The target is Protein PHLOEM PROTEIN 2-LIKE A9-like, from Musaceae: MSTSPHYKGVKNDLTIGKKEAGVLKIKPTALDVTWGSDPRYWSIDKKNAGDSTGVISLHQVSWLEVTGTFDNDQLKLDKSKRYSLKFRVRMKADAFGWNGCPVYLMVKDGETSKFKWNKVDLSRLPAGTEVDIPEPSVEFKPPPDDNKVIFGLFEIWRGRWKGGLDILQVIIQEVG

The starting design is a 65-residue minibinder: MSEEEFKEKEKYQLSLRILQILKEIDGEPLEELYEIFIEDQQNVNPKVLEKIKEHFKEYLERKAQ

Modelled complex:
């Protein structure tokens, strides 16, 4: 089989630090990244020092798809509670293509088994600064038994080239 | 498999991925995204594009009932 151009997330040791007070942080290297194994499009930086977050860096794509799919046995979210989800990102100084091209952040909701979503205009973010997206964050309930926590960052519809985005972590936080 | 055949197979698979995602979106986002596809996306496999447009039309018909 030829080498797949897509990056499959590394799910052993997927969390950043200890889970604290209803906050779970997921390494970006645990995410599935379409075109992520092709260095023309992405760089995957796996810093393996304890609490290291790693970085996945978008050079350019027309198809932006970064997803997470995790058994709740790994994440241990409480099914009686609601959670919010954010991506922590950083726009590079040479970022391009985002104007008029909002990115959708989607999270599968356990009550409906459908994606809830919010969108973000990355062209409005300051370069070089870590920022959590979207605002407001997307709220969801964990899935029922035997289903997975599923979420993603999507811009797969407009066919525009865009780039200069770093993804540093996914943050899942208990609401309320 | 020729390079052209590989690229077309990849385009077809990515196009099916779009359709899969659209079917799993809750509610109103479908209307916002529909406008993108009525302009005849050249980066999408033509047969799958027709299925995407059909999906949006079915959604709009159900909403109007």
């Amino acid at each position: 089989m030829s080498t797949s151009p897509h990056y499959k997330g590394v799910k052993n040791d997927l969390t950043i630090g200890k889970k604290e007070a209803g906050v779970l942080k997921i390494k970006p290297t645990a995410l599935d990244v379409t075109w992520g194994s092709d260095p023309r499009y992405w760089s995957i930086d796996k810093k393996n020092a304890g609490d290291s977050t790693g970085v996945i860096s978008l050079h350019q794509v027309s198809w932006l798809e970064v997803t997470g799919t995790f058994d709740n046995d790994q994440l241990k979210l409480d099914k009686s509670k609601r959670y919010s989800l954010k991506f922590r990102v950083r726009m590079k100084a040479d970022a391009f293509g985002w104007n008029g091209c909002p990115v959708y952040l989607m999270v599968k909701d356990g009550e409906t088994s459908k994606f809830k979503w919010n969108k973000v205009d990355l062209s409005r973010l300051p370069a070089g600064t870590e920022v959590d997206i979207p605002e407001p964050s997307v709220e969801f309930k964990p899935p029922p038994d035997d289903n997975k926590v599923i979420f993603g960052l999507f811009e797969i519809w407009r066919g525009r080239w865009k780039g200069g985005l770093d993804i540093l972590q996914v943050i899942i936080q208990e609401v309320g | 498999m020729s390079e052209e055949e590989f690229k077309e197979k990849e385009k077809y698979q990515l196009s099916l991925r779009i359709l899969q995602i659209l079917k799993e979106i809750d509610g109103e986002p479908l209307e916002e995204l529909y406008e993108i596809f009525i302009e005849d996306q050249q980066n999408v496999n033509p047969k799958v594009l027709e299925k995407i447009k059909e999906h949006f039309k079915e959604y709009l018909e159900r909403k109007a009932q």

The binder's first two helices lie against target strands bearing Tyr104, Met106, Phe115, Trp117 and Phe154, and loops bearing Trp35, Trp63, Ile156 and Trp157. Target Glu65, Lys108 and Lys119 add charge to this aromatic surface. All structures and outcomes here are computed predictions, unverified by experiment. Each step makes substitutions in the running best binder, initially the starting design.

Q: Choose one label for Lys23 to Trp, Glu32 to Leu and Phe37 to Leu together: beneficial, detrimental, or neutral.

A: Strongly detrimental, by prediction. The variant cannot be placed reliably on the target. Leu32 cannot reproduce Glu32's hydrogen bond to target Tyr104 or salt bridge to Lys119, a plausible cost, though the other substitutions may contribute.

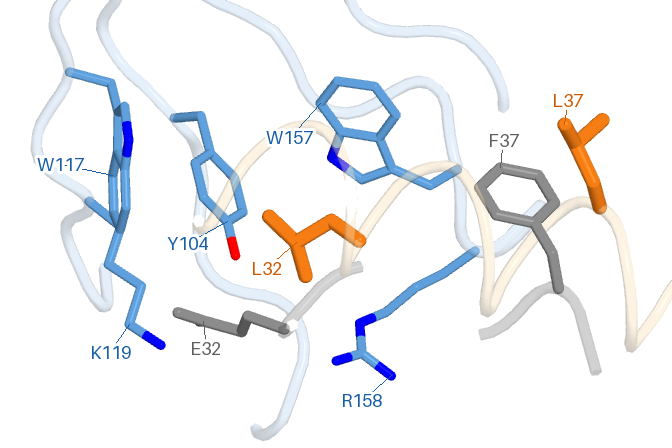
Glu32 to Leu and Phe37 to Leu, overlaid on the earlier pose, with old side chains gray, new ones orange, and target residues including Lys119 and Trp157 blue. The close-ups each come from a single predicted structure, whose polar contacts are dashed; the description keeps to bonds found in a majority of the models.

Q: Determine whether the variant with Ile21 to Phe, Glu24 to Gln and Glu32 to Val retains, exceeds, or falls short of the binding of the running best.

A: Its predicted binding falls far short, with no dependable pose. Replacing the glutamates removes the charges that pair with target Lys108 and Lys119, while Phe21 may crowd target Phe154 and Trp157.

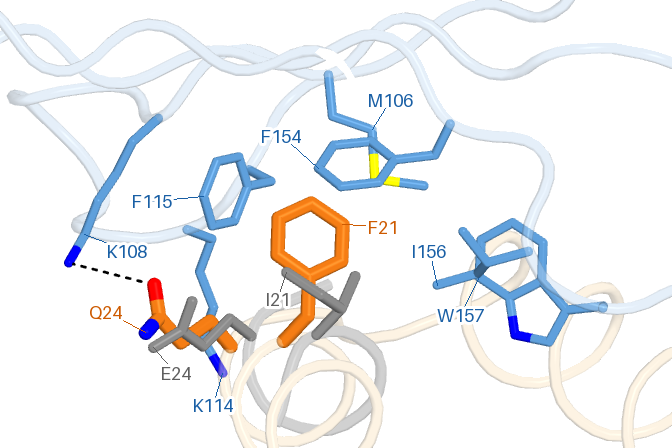
Ile21 to Phe and Glu24 to Gln, near target Lys108, Phe154 and Trp157.

Q: Tell me if Ile21 to Val with Lys23 to Asp compromises binding.

A: Yes, modelled binding is compromised. Val21 keeps target Trp157 but trades Phe154 for Met106 and Ile156. Asp23 preserves the backbone hydrogen bond to target Lys114, so either the altered packing or the reversed charge could be responsible.

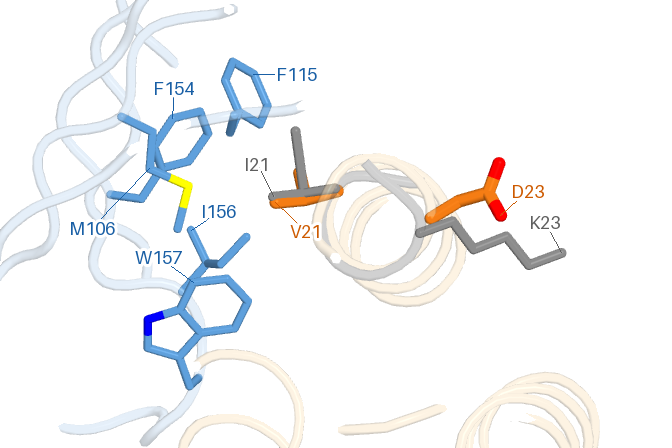
Ile21 to Val and Lys23 to Asp, with target Met106, Phe154 and Trp157.

Q: Is Ile25 to Ser with Asp40 to Asn beneficial, detrimental, or neutral?

A: Predicted to be beneficial, and this becomes the running best. In the binder's loop, Ile25 rests on target Met106, whereas Ser25 only grazes Lys114 and Phe115. In helix 2, Asn40 meets target Trp157 and Arg158, where Asp40 has no lasting contact. Binder Glu32 and Leu33 also gain target Trp117, while binder Phe37 loses Trp157. Neither substitution can be credited alone.

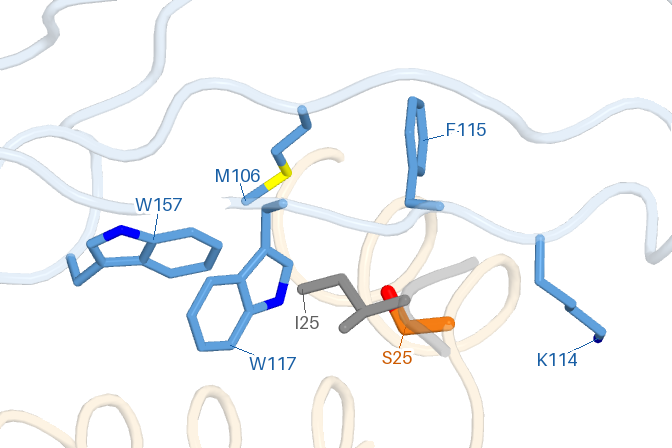
Ile25 to Ser, near target Met106, Lys114 and Phe115.

Q: Does Leu14 to Trp retain, exceed, or fall short of the running best's binding?

A: It falls far short in the prediction. Leu14, in helix 1, touches target Trp63 and Ile156. Trp14 keeps only Trp63, and binder Leu33 loses target Trp117. The large ring probably fits poorly between these target loops.

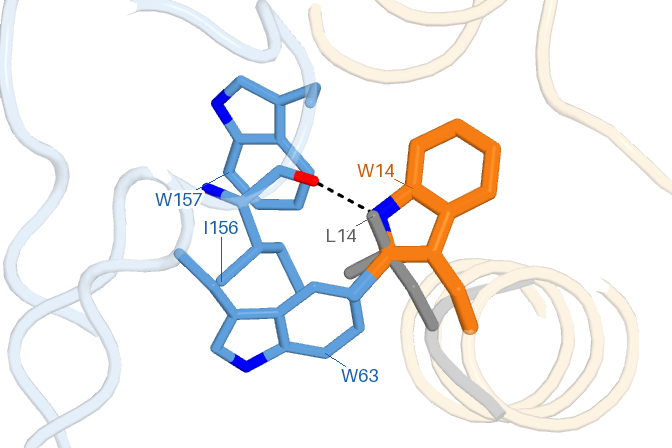
Leu14 to Trp, beside target Trp63 and Ile156.

Q: Tell me if combining Pro29 to Ile, Glu32 to Trp and Asn43 to Leu compromises binding.

A: Yes, predicted binding suffers severely, and no credible pose emerges. The new side chains cannot supply Glu32's salt bridge to target Lys119 or Asn43's hydrogen bond to the target Arg158 backbone, which may leave helix 2 poorly anchored.

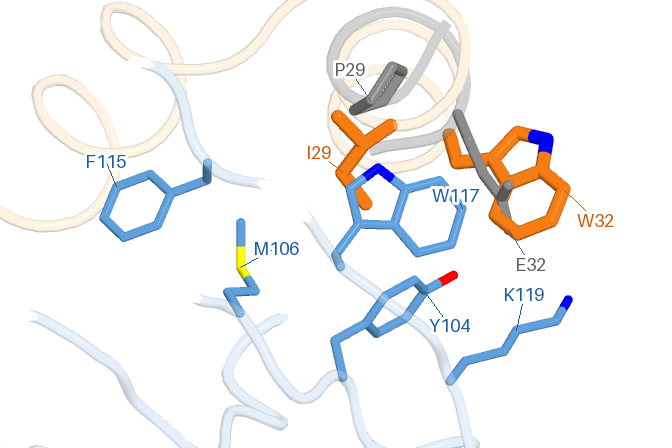
Glu32 to Trp and Pro29 to Ile, near target Tyr104, Trp117 and Lys119.

Q: Choose one label for Glu10 to Val, Leu14 to Pro and Pro29 to Leu together: beneficial, detrimental, or neutral.

A: About neutral, as computed, so the running best stays. Leu29 keeps target Trp117 and adds Tyr104 and Met106. However, Val10 loses its hold on target Trp35 and Trp63, and Pro14 loses target Ile156. Proline also tends to disrupt helices, so gains and losses may cancel.

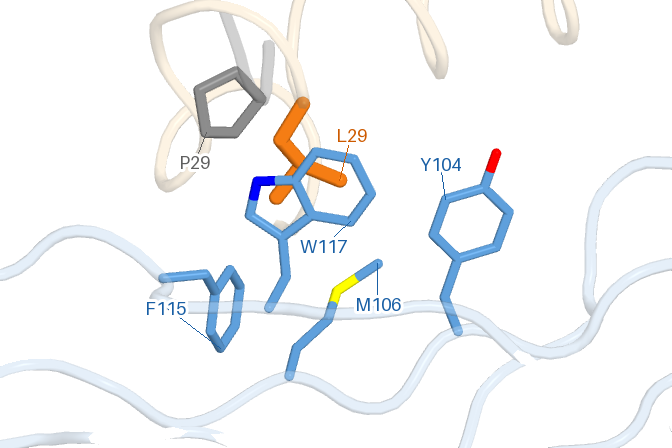
Pro29 to Leu, with target Tyr104, Met106 and Trp117.

Q: Determine whether the variant with Leu14 to Ile, Ile21 to Lys and Glu24 to Tyr retains, exceeds, or falls short of the running best's binding.

A: It is expected to fall far short, and its placement is uncertain. Lys21 brings charge to a position facing target Met106, Phe154 and Trp157, and Tyr24 cannot form the salt bridge to target Lys108. Either could be costly.

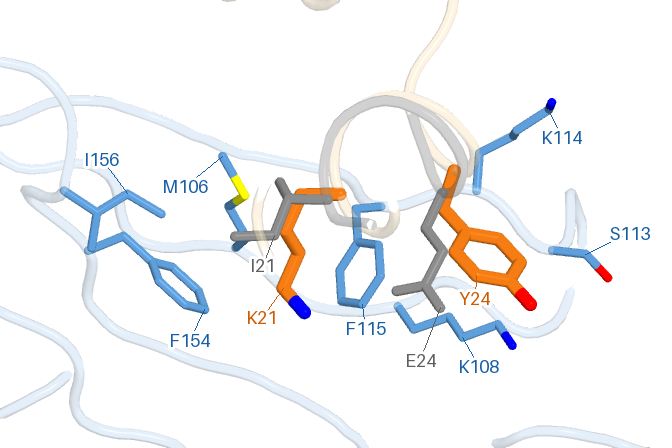
Glu24 to Tyr and Ile21 to Lys, near target Lys108, Phe115 and Phe154.

Q: Tell me if Glu10 to Val alone compromises binding.

A: It doesn't; it strengthens predicted binding and is carried forward. Both side chains lie against target Trp35 and Trp63, so the contacts alone don't explain the gain. A nonpolar group may suit those rings better than a carboxylate.

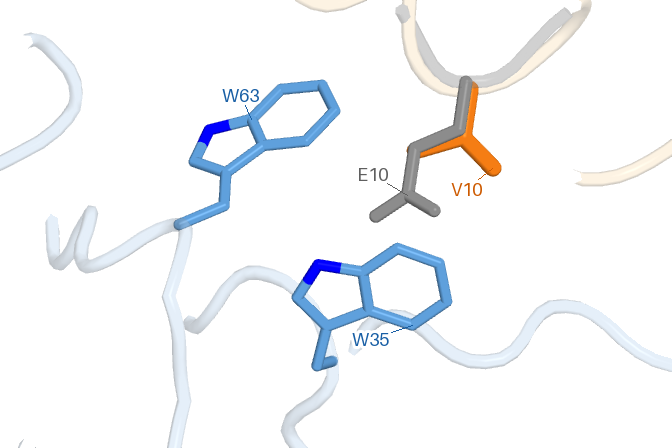
Glu10 to Val, beside target Trp35 and Trp63.

Q: Is the combination of Pro29 to Leu, Phe37 to Val and Phe56 to Tyr beneficial, detrimental, or neutral?

A: Beneficial in the model, and all three enter the running best. Pro29 touches only target Trp117, while Leu29 also reaches Tyr104 and Met106. Val37 merely brushes target Trp157, and Tyr56, in helix 3, makes no persistent contact. Fuller packing by Leu29 is a plausible cause, though this step doesn't isolate it.

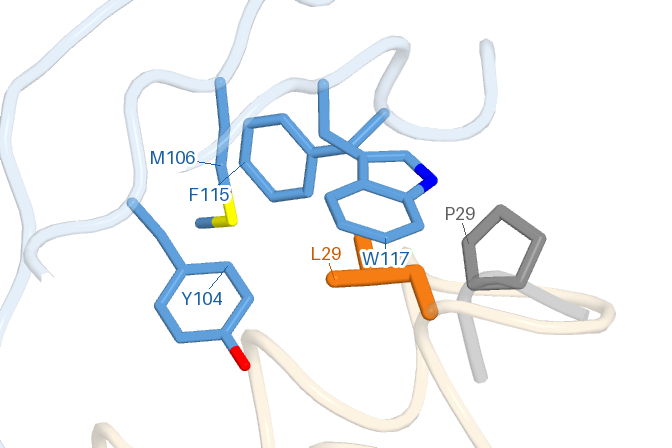
Pro29 to Leu, facing target Tyr104, Met106 and Trp117.

Q: Does Val37 to Trp with Asn43 to Gln retain, exceed, or fall short of the running best's binding?

A: Its computed binding falls short. Despite its size, Trp37 finds no stable partner. Gln43 lies against target Arg158 and Gly159 but lacks Asn43's hydrogen bond to the Arg158 backbone, perhaps because its amide extends too far.

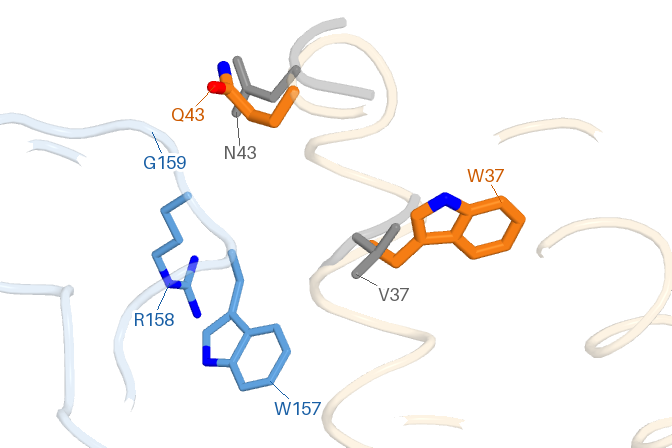
Asn43 to Gln and Val37 to Trp, near target Trp157, Arg158 and Gly159.

Q: Tell me if combining Lys23 to Phe, Asp26 to Pro and Asn40 to Ser compromises binding.

A: Yes, binding is predicted to weaken. The substituted positions keep their partners, and Pro26 even adds target Phe115, so local contacts don't explain it. Farther away, binder Val10 loses target Trp63 and binder Leu14 loses target Ile156.

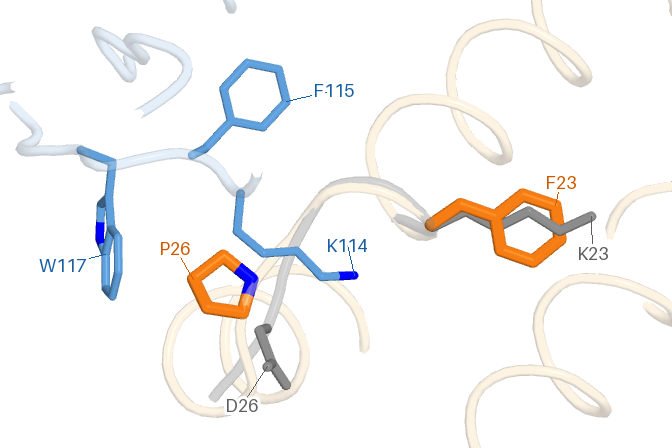
Asp26 to Pro and Lys23 to Phe, beside target Lys114 and Phe115.

Q: Choose one label for Leu29 to Ser: beneficial, detrimental, or neutral.

A: Detrimental, by prediction. Ser29 keeps target Trp117 but gives up Tyr104 and Met106. As a lone substitution, it supports the inference that leucine's nonpolar reach across these strands matters.

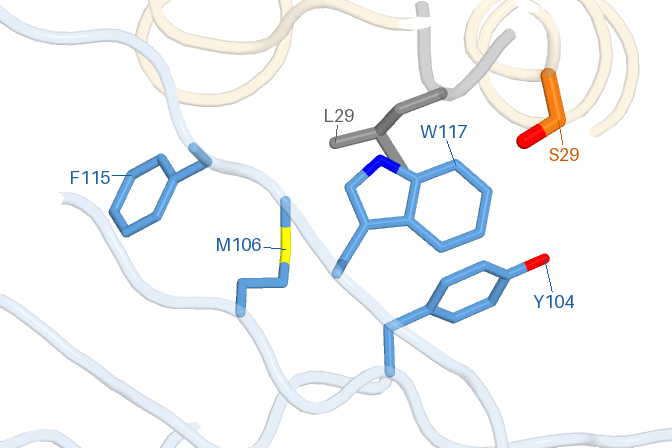
Leu29 to Ser, with target Tyr104, Met106 and Trp117.

Q: Determine whether the Leu14 to Arg variant retains, exceeds, or falls short of the running best's binding.

A: It roughly retains the modelled binding, and Leu14 stays. Arg14 still leans on target Trp63 and exchanges packing against Ile156 for a hydrogen bond to its backbone. A flexible chain apparently fits where tryptophan's rigid ring does not.

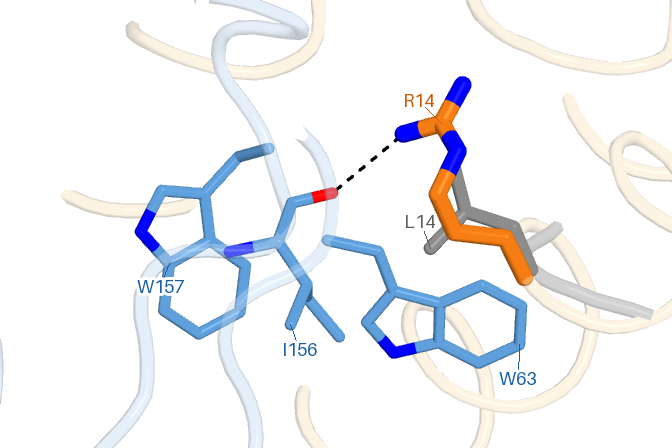
Leu14 to Arg, beside target Trp63 and Ile156.

Q: Tell me if combining Leu14 to Trp, Leu33 to Trp and Ile36 to Gln compromises binding.

A: Yes, predicted binding drops sharply. Trp14 gains target Thr34 and Trp35 but loses Ile156, Trp33 adds target Met106 and Phe154, and Gln36 hydrogen-bonds to target Tyr104 but loses Arg158. The binder shifts, and its Val10 leaves target Trp35 and Trp63. Added bulk may displace it, and Trp14 is already unfavorable alone.

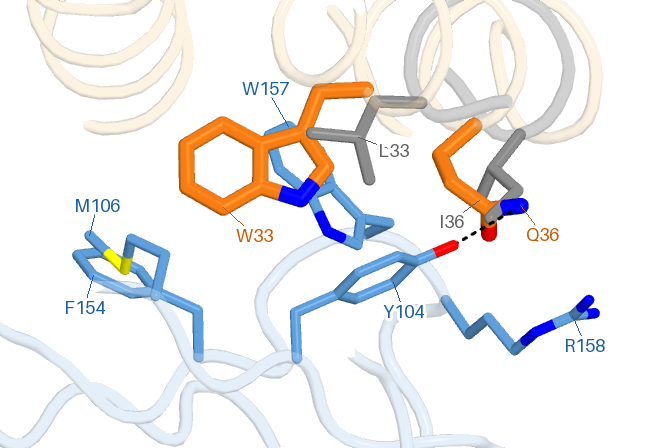
Ile36 to Gln and Leu33 to Trp, near target Tyr104, Phe154 and Trp157.

Q: Is Leu33 to Lys with Val37 to Leu beneficial, detrimental, or neutral?

A: Strongly detrimental in the model. Lys33 stays against target Tyr104 and Trp157 and adds a hydrogen bond to Tyr104, which may not repay partly burying a charge. Leu37, like valine, only skims target Trp157. In helix 1, binder Val10, Leu14 and Ile21 each lose some packing.

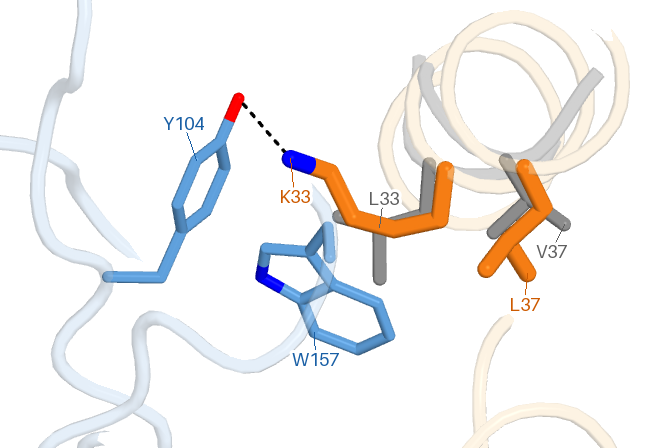
Leu33 to Lys and Val37 to Leu, beside target Tyr104 and Trp157.

The overall best design carries Glu10 to Val, Ile25 to Ser, Pro29 to Leu, Phe37 to Val, Asp40 to Asn and Phe56 to Tyr. It ranks far above the start, with a confidently predicted interface.

Its sequence is: MSEEEFKEKVKYQLSLRILQILKESDGELLEELYEIVIENQQNVNPKVLEKIKEHYKEYLERKAQ

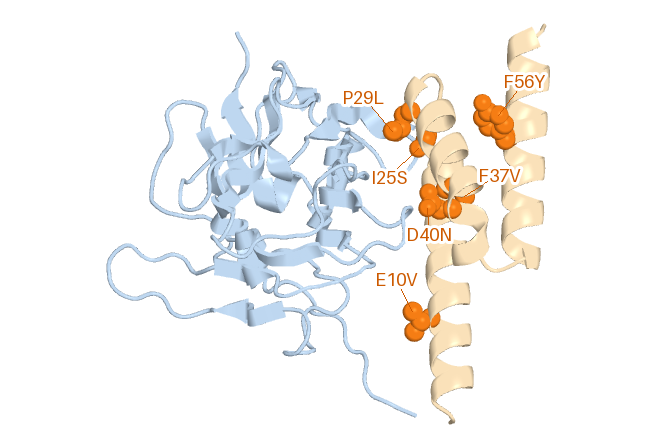
The final complex, with the target pale blue, the binder pale orange, and side chains that differ from the start as orange spheres.

Against this target, the predictions favor moderately sized aliphatic side chains on the aromatic surface. In binder helix 1, Val10 covers target Trp35 and Trp63, Leu14 meets target Trp63 and Ile156 (arginine is also tolerated), and Ile21 meets target Phe115, Phe154 and Trp157. In helix 2, Leu29 spans target Tyr104, Met106 and Trp117, while Leu33 and Ile36 share target Tyr104 and Trp157.

They also favor keeping the surrounding polar links: binder Glu24 with target Lys108, binder Glu32 with target Tyr104 and Lys119, and binder Asn43 with the target Arg158 backbone. Binder Arg17 pairs with target Glu65 but is never varied, and binder Ser25 and Asn40 are supported only as a pair.

The clearest things to avoid in the binder are tryptophan at 14 and serine at 29. Combined substitutions also argue, less directly, against lysine or large aromatics at 21 and 33, and against giving up the glutamates at 24 and 32.